# Antibody Fv variants against a DUF424 domain-containing protein

The target is a DUF424 domain-containing protein from Methanosarcinales.

Target sequence: MYIKIYESELSILLAVCDRELIGKTVQGCGLKLEISEDFYKGELVDIPQVQAVLMEVTTANITGERSIEAAISCGAIDTDSVMDIGGVPHAQMFRV

Starting Fv, numbered sequentially along each chain: VH: QVQLQESGPGLVKPSETLSLTCTVSGFSDEGASWHWVRQAPGKGLEWLGVINIKGWRIYNTPFTSRLTISVDTSKNQFSLKLSSVTAADTAVYYCARSWAGGFDHWGQGTLVTVSS VL: EIVLTQSPDFQSVTPKEKVTITCRASQSVQRSLHWYQQKPDQSPKLLIKHASTLQSGIPSRFSGSGSGTDFTLTINSLEAEDAATYYCQQSIKFPWTFGQGTKLEIK

Every structure and binding outcome here comes from computational prediction rather than measurement.

## Heavy-chain Asp29Leu

Heavy-chain Asp29Leu ranks far worse than the starting design, our initial template. The CDR-H1 aspartate rests against target Ser8, whereas the leucine variant cannot be placed reliably. The loop may need a small polar residue here, though no contacts confirm that.

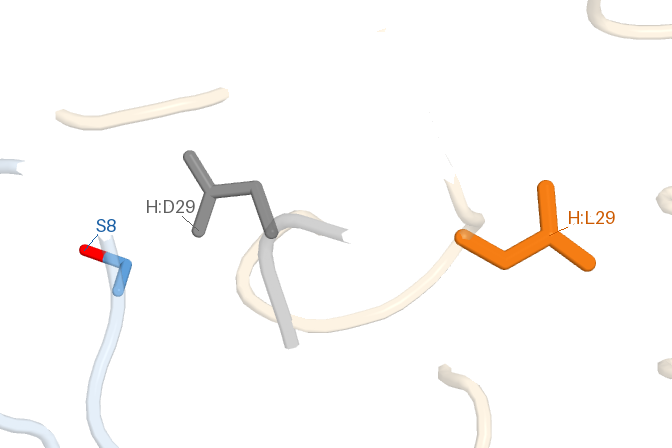
Heavy-chain Asp29Leu overlaid on the template's pose near target Ser8, with the old side chain gray, the new one orange and target residues blue. Each close-up shows one of several predicted models, with close polar atoms joined by dashes; the discussion ignores those that don't recur across predictions.

## Heavy-chain Lys54Ile + Trp56Ile

The predicted effect of heavy-chain Lys54Ile + Trp56Ile is negative. In the template's CDR-H2, Lys54 lies against target Tyr6, Asp38 and Phe39. Trp56 nestles among target Leu33, Phe39, Tyr40, Asn61 and His90, hydrogen bonding to Tyr40. Isoleucine offers neither the indole's breadth nor its donor, but with two mutations and an uncertain pose, we cannot assign the loss from this variant alone.

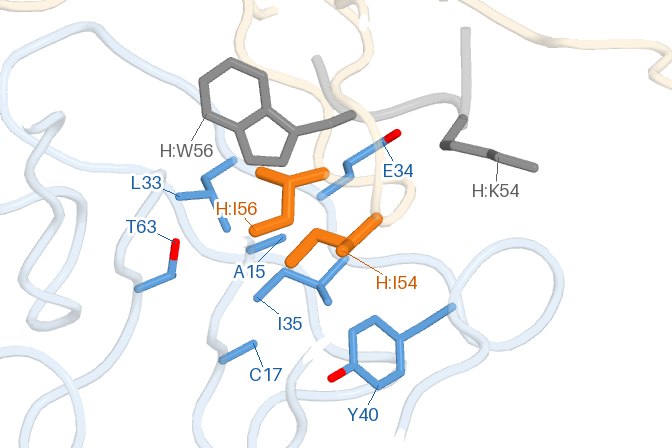
Heavy-chain Lys54Ile + Trp56Ile with target Ala15, Cys17, Leu33, Glu34, Ile35, Tyr40 and Thr63.

## Light-chain Pro95Met

Light-chain Pro95Met is strongly favored by the calculation and becomes the template. At this CDR-L3 position both residues touch target Leu31, so the local contact explains little. Farther away, heavy-chain Glu30 and Gly31 gain backbone hydrogen bonds to target Ser8 and Ser11, while heavy-chain Asp29, Asn52 and Lys54 give up contacts. Removing proline's backbone constraint may let the Fv settle differently.

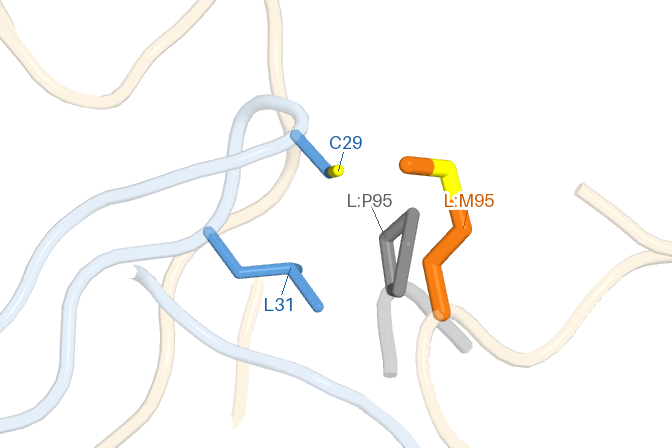
Light-chain Pro95Met beside target Cys29 and Leu31.

## Heavy-chain Glu30Gln + light-chain Ser91Asp

With heavy-chain Glu30Gln + light-chain Ser91Asp, the modelled interaction gets much weaker. The glutamate normally meets target Tyr6 and Ser8, and the serine grazes target Phe94, but the variant has no dependable pose. A carboxylate beside that aromatic ring could be costly, although the two mutations are not separated.

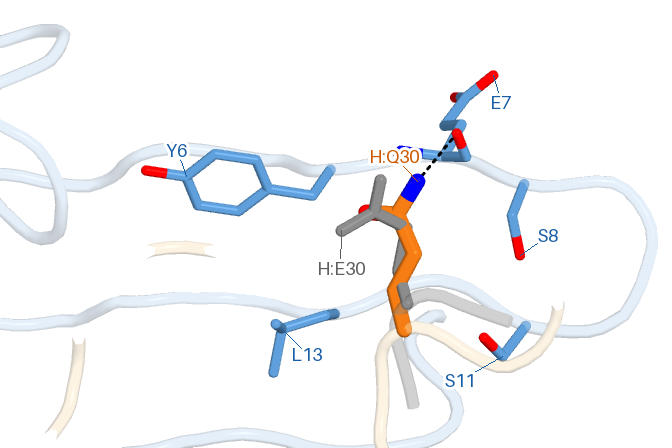
Heavy-chain Glu30Gln with target Tyr6, Glu7, Ser8, Ser11 and Leu13.

## Light-chain Ile92Val

Light-chain Ile92Val is inferior to the template by the score. Isoleucine spans the target's helical Asp80 and Ser81, while valine reaches only Ser81. Light-chain Gln30 also loses its hydrogen bond to target Asp80, suggesting that the extra carbon helps seat this edge of the Fv.

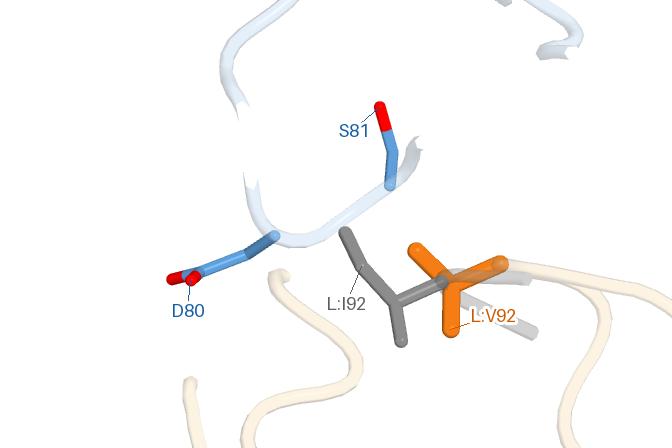
Light-chain Ile92Val next to target Asp80 and Ser81.

## Light-chain Ser91Gly

The calculation strongly disfavors light-chain Ser91Gly. Serine only brushes target Phe94, and glycine makes no consistent contact. Despite some gains elsewhere, light-chain Gln30 loses its hydrogen bond to target Asp78, light-chain Ile92 leaves target Asp80, and heavy-chain Glu30 loses its backbone bond to target Ser8. The serine probably matters through the shape of CDR-L3.

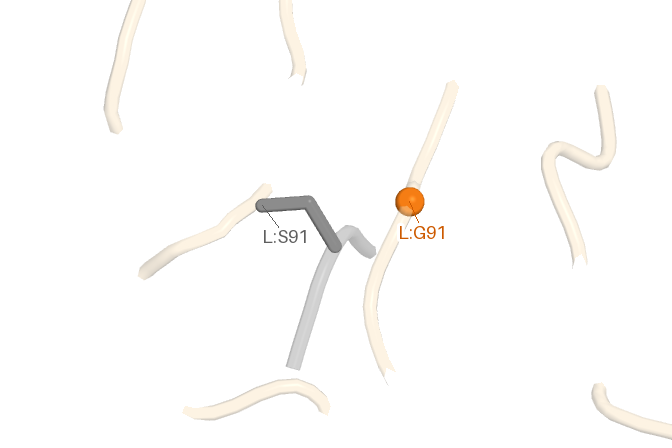
Light-chain Ser91Gly, with no target residue near enough to draw.

## Heavy-chain Ser28His + Lys54Trp

Heavy-chain Ser28His + Lys54Trp ranks about level with the template, which stays. Tryptophan keeps the lysine's contacts with target Tyr6 and Phe39 and adds Leu13. Histidine loses the serine's marginal contact with target Ser8, and heavy-chain Glu30 disengages from target Tyr6 and Ser8. Gains and losses may simply cancel.

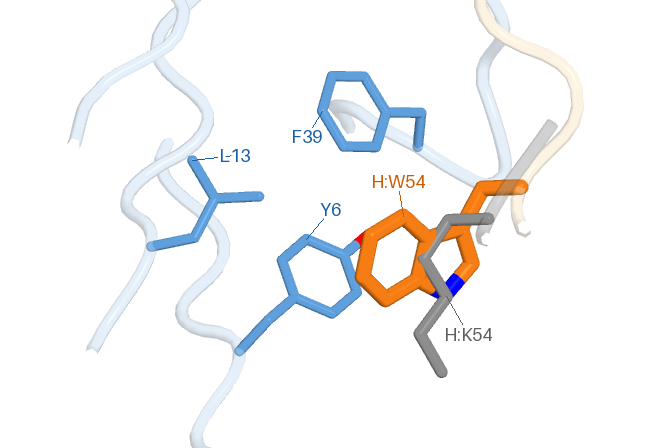
Heavy-chain Lys54Trp among target Tyr6, Leu13 and Phe39.

## Light-chain Phe94Tyr

Light-chain Phe94Tyr has a large negative predicted effect. Phenylalanine sits against target Met83 and Gln92, and with tyrosine no convincing binding mode emerges. Perhaps the added hydroxyl finds neither room nor a partner against these strands.

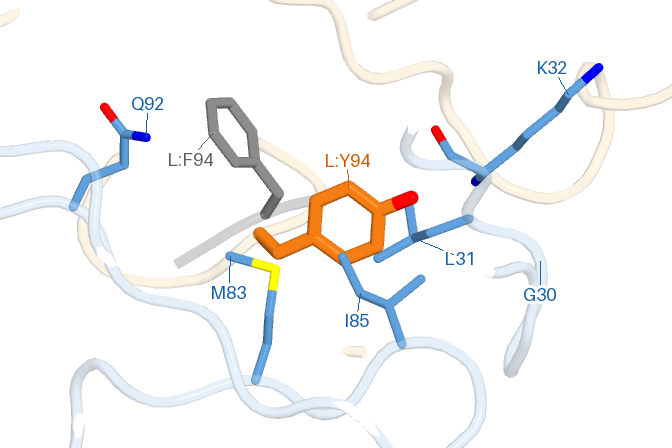
Light-chain Phe94Tyr overlaid on the template's pose, with target Gly30, Leu31, Lys32, Met83, Ile85 and Gln92.

## Light-chain Lys93Tyr

The variant carrying light-chain Lys93Tyr ranks far worse. Lysine runs along target Ser81 and Met83, where a rigid ring may fit less easily than a flexible chain. The variant's placement is too uncertain to check that idea.

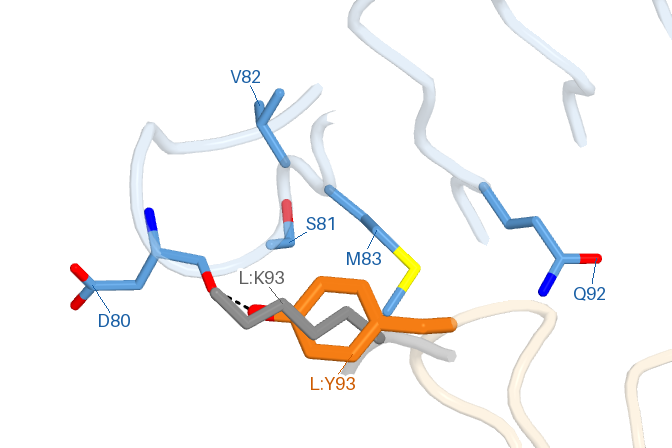
Light-chain Lys93Tyr with target Asp80, Ser81, Val82, Met83 and Gln92.

## Heavy-chain Glu30Val

Heavy-chain Glu30Val makes the modelled interaction much stronger and is carried forward. Valine retains the glutamate's contacts with target Tyr6 and Ser8, including the backbone hydrogen bond, and adds target Glu7, Ser11 and Leu13. Heavy-chain Gly31 loses its bond to target Ser11. A compact nonpolar group likely suits the surface formed by target Tyr6 and Leu13 better than a charge that must shed water.

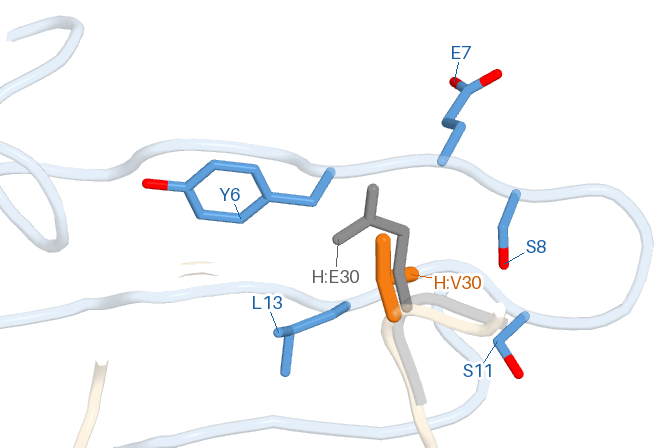
Heavy-chain Glu30Val among target Tyr6, Glu7, Ser8, Ser11 and Leu13.

## Light-chain Met95Ser

The predicted effect of light-chain Met95Ser is neutral, so methionine stays. In this template it contacts target Gly30, while serine just skims target Leu31. That so small a residue does about as well suggests the earlier gain came mainly from removing proline.

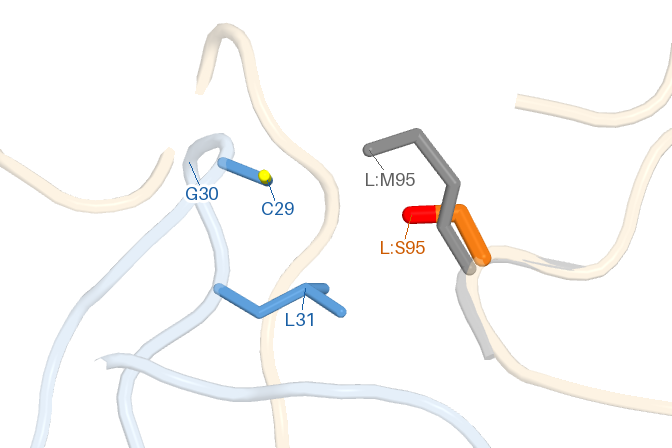
Light-chain Met95Ser near target Cys29, Gly30 and Leu31.

## Heavy-chain Gly31Asn + Arg57Lys

Heavy-chain Gly31Asn + Arg57Lys is far inferior by the score. Asparagine hydrogen bonds to target Ser11 and Thr59, which glycine scarcely reaches, and lysine remains as peripheral to target Lys32, Leu33 and Glu34 as arginine. These contacts do not explain the loss. CDR-H1 may need glycine's backbone freedom, but neither mutation is tested alone.

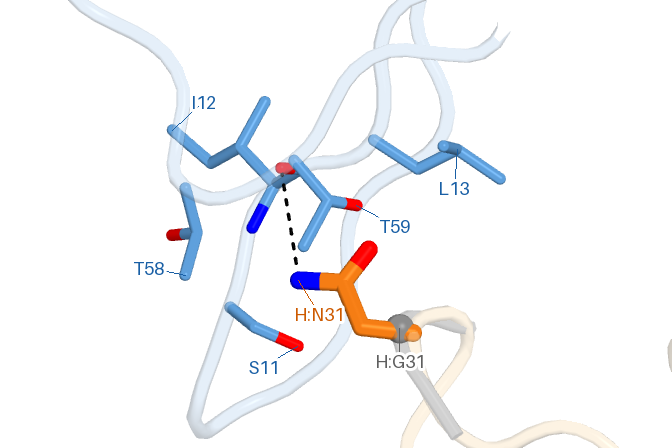
Heavy-chain Gly31Asn with target Ser11, Ile12, Leu13, Thr58 and Thr59.

## Light-chain Lys93Arg

Light-chain Lys93Arg is disfavored by the calculation. Both residues touch target Met83, but lysine hydrogen bonds to the target backbone at Val82 and arginine at Asp80. Across the interface, heavy-chain Trp56 gains target Gln92 while losing Leu33 and Tyr40. Although charge is conserved, the larger head group may shift the Fv enough to unseat that tryptophan.

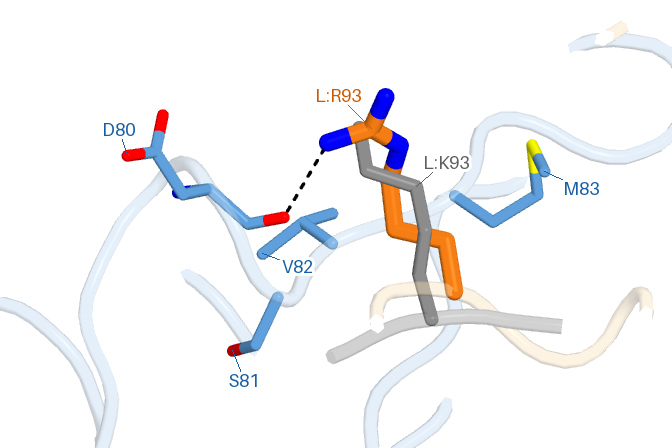
Light-chain Lys93Arg alongside target Asp80, Ser81, Val82 and Met83.

## Heavy-chain Tyr59Val + light-chain Phe94Met

Combining heavy-chain Tyr59Val + light-chain Phe94Met weakens the modelled interaction. Where tyrosine makes only glancing contact, valine forms a main-chain hydrogen bond with target Lys32. Methionine keeps the phenylalanine's contact with target Gln92 but trades target Leu31 and Met83 for His90 and Ala91. Lost hydrophobic packing is a plausible cause, though either mutation could contribute.

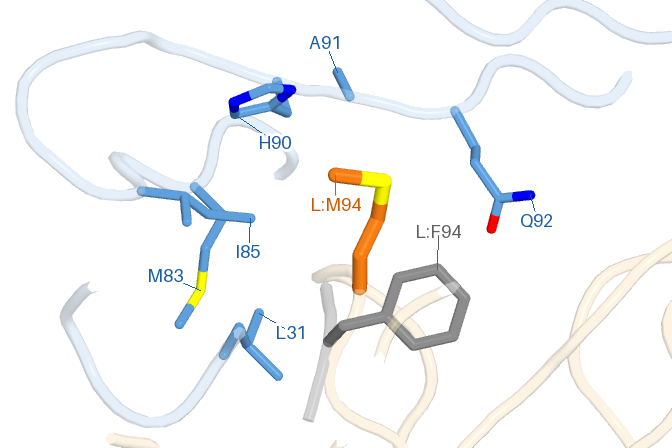
Light-chain Phe94Met with target Leu31, Met83, Ile85, His90, Ala91 and Gln92.

## Light-chain Phe94Asp

Light-chain Phe94Asp ranks worse than the template. Aspartate stays against target Gln92 and hydrogen bonds to target His90, but, like methionine, abandons target Leu31 and Met83. The polar bond apparently cannot repay the loss of a phenyl ring on those greasy side chains.

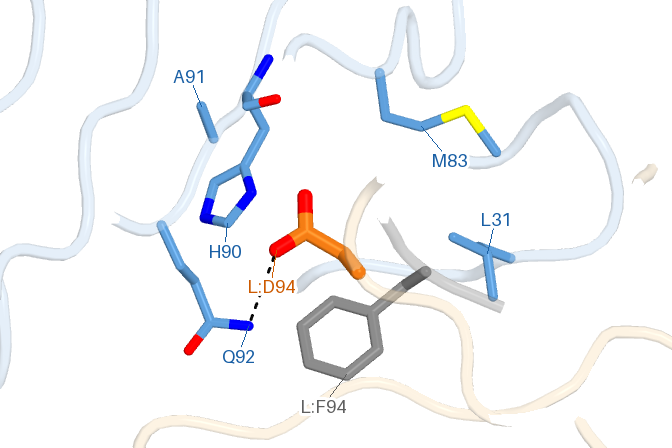
Light-chain Phe94Asp with target Leu31, Met83, His90, Ala91 and Gln92.

## Heavy-chain Lys54Ile

Heavy-chain Lys54Ile leaves the modelled interaction essentially unchanged and is not kept. Isoleucine covers target Tyr6 and Phe39 as lysine does, so nonpolar surface seems to matter more than charge. This points to Trp56Ile as the likely liability in the earlier pair, although the template has since changed.

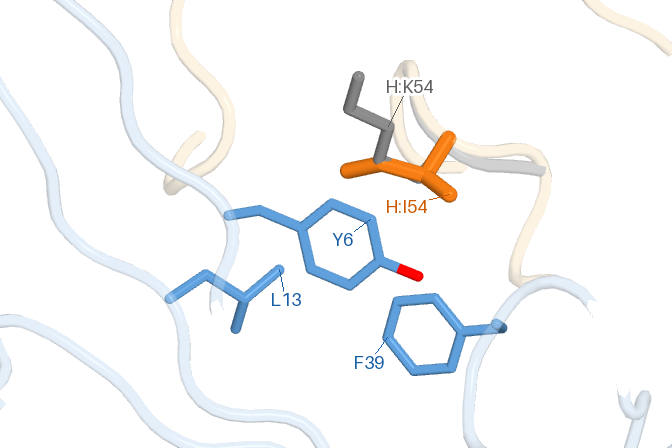
Heavy-chain Lys54Ile beside target Tyr6, Leu13 and Phe39.

## Heavy-chain Asn52Asp + Ile58Met

Heavy-chain Asn52Asp + Ile58Met is superior by the score, and both mutations are kept. Aspartate, like asparagine, only grazes target Leu13 and Phe39. Methionine holds the isoleucine's contact with target Leu33 but releases Leu31, which heavy-chain framework Thr61 takes up. Hydrogen bonding to the backbone of target Gly30 passes from heavy-chain Thr61 to Thr64. This rearrangement may underlie the gain, but neither mutation can be credited alone.

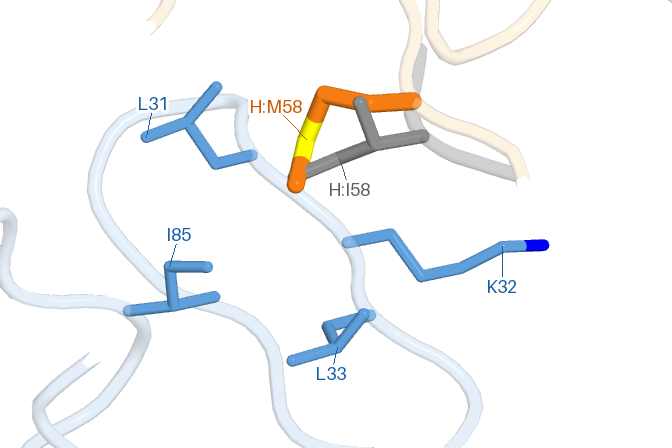
Heavy-chain Ile58Met with target Leu31, Lys32, Leu33 and Ile85.

## Heavy-chain Glu30Val + Asn52Asp + Ile58Met + light-chain Pro95Met

The best design carries these four mutations, ranks far better than the start and has a confidently predicted interface.

Final Fv: VH: QVQLQESGPGLVKPSETLSLTCTVSGFSDVGASWHWVRQAPGKGLEWLGVIDIKGWRMYNTPFTSRLTISVDTSKNQFSLKLSSVTAADTAVYYCARSWAGGFDHWGQGTLVTVSS VL: EIVLTQSPDFQSVTPKEKVTITCRASQSVQRSLHWYQQKPDQSPKLLIKHASTLQSGIPSRFSGSGSGTDFTLTINSLEAEDAATYYCQQSIKFMWTFGQGTKLEIK

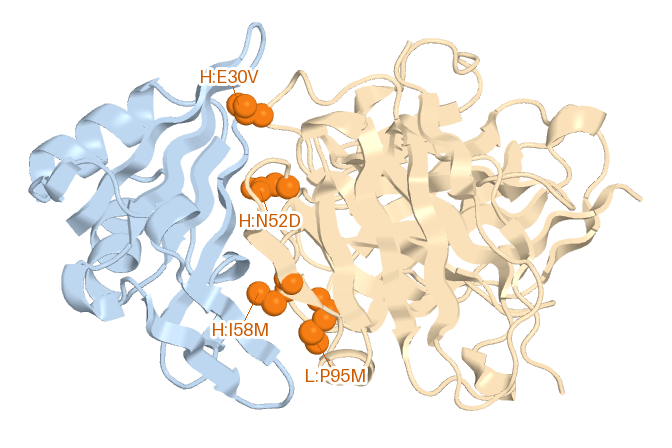
The whole final complex, with the target pale blue, the Fv pale orange and side chains that differ from the start as orange spheres.

On the heavy chain, the predictions favor a compact hydrophobic residue at position 30, against target Tyr6 and Leu13, and tryptophan at 56, among target Leu33, Phe39 and Tyr40. Heavy-chain position 54 tolerates different side chains that cover target Tyr6 and Phe39, while heavy-chain Asp52 and Met58 are favored as a pair.

On the light chain, they favor keeping Ser91, with Ile92 against target Asp80 and Ser81, Lys93 along target Ser81 and Met83, and Phe94 on target Met83 and Gln92. Light-chain position 95 accepts methionine or serine.

The calculations argue against proline at light-chain 95, even conservative substitutions at light-chain 91 to 94, leucine at heavy-chain 29, and the heavy-chain pair Gly31Asn + Arg57Lys. Throughout, they favor preserving the aromatic and hydrophobic packing, and an extra hydrogen bond alone is no assurance of a better rank.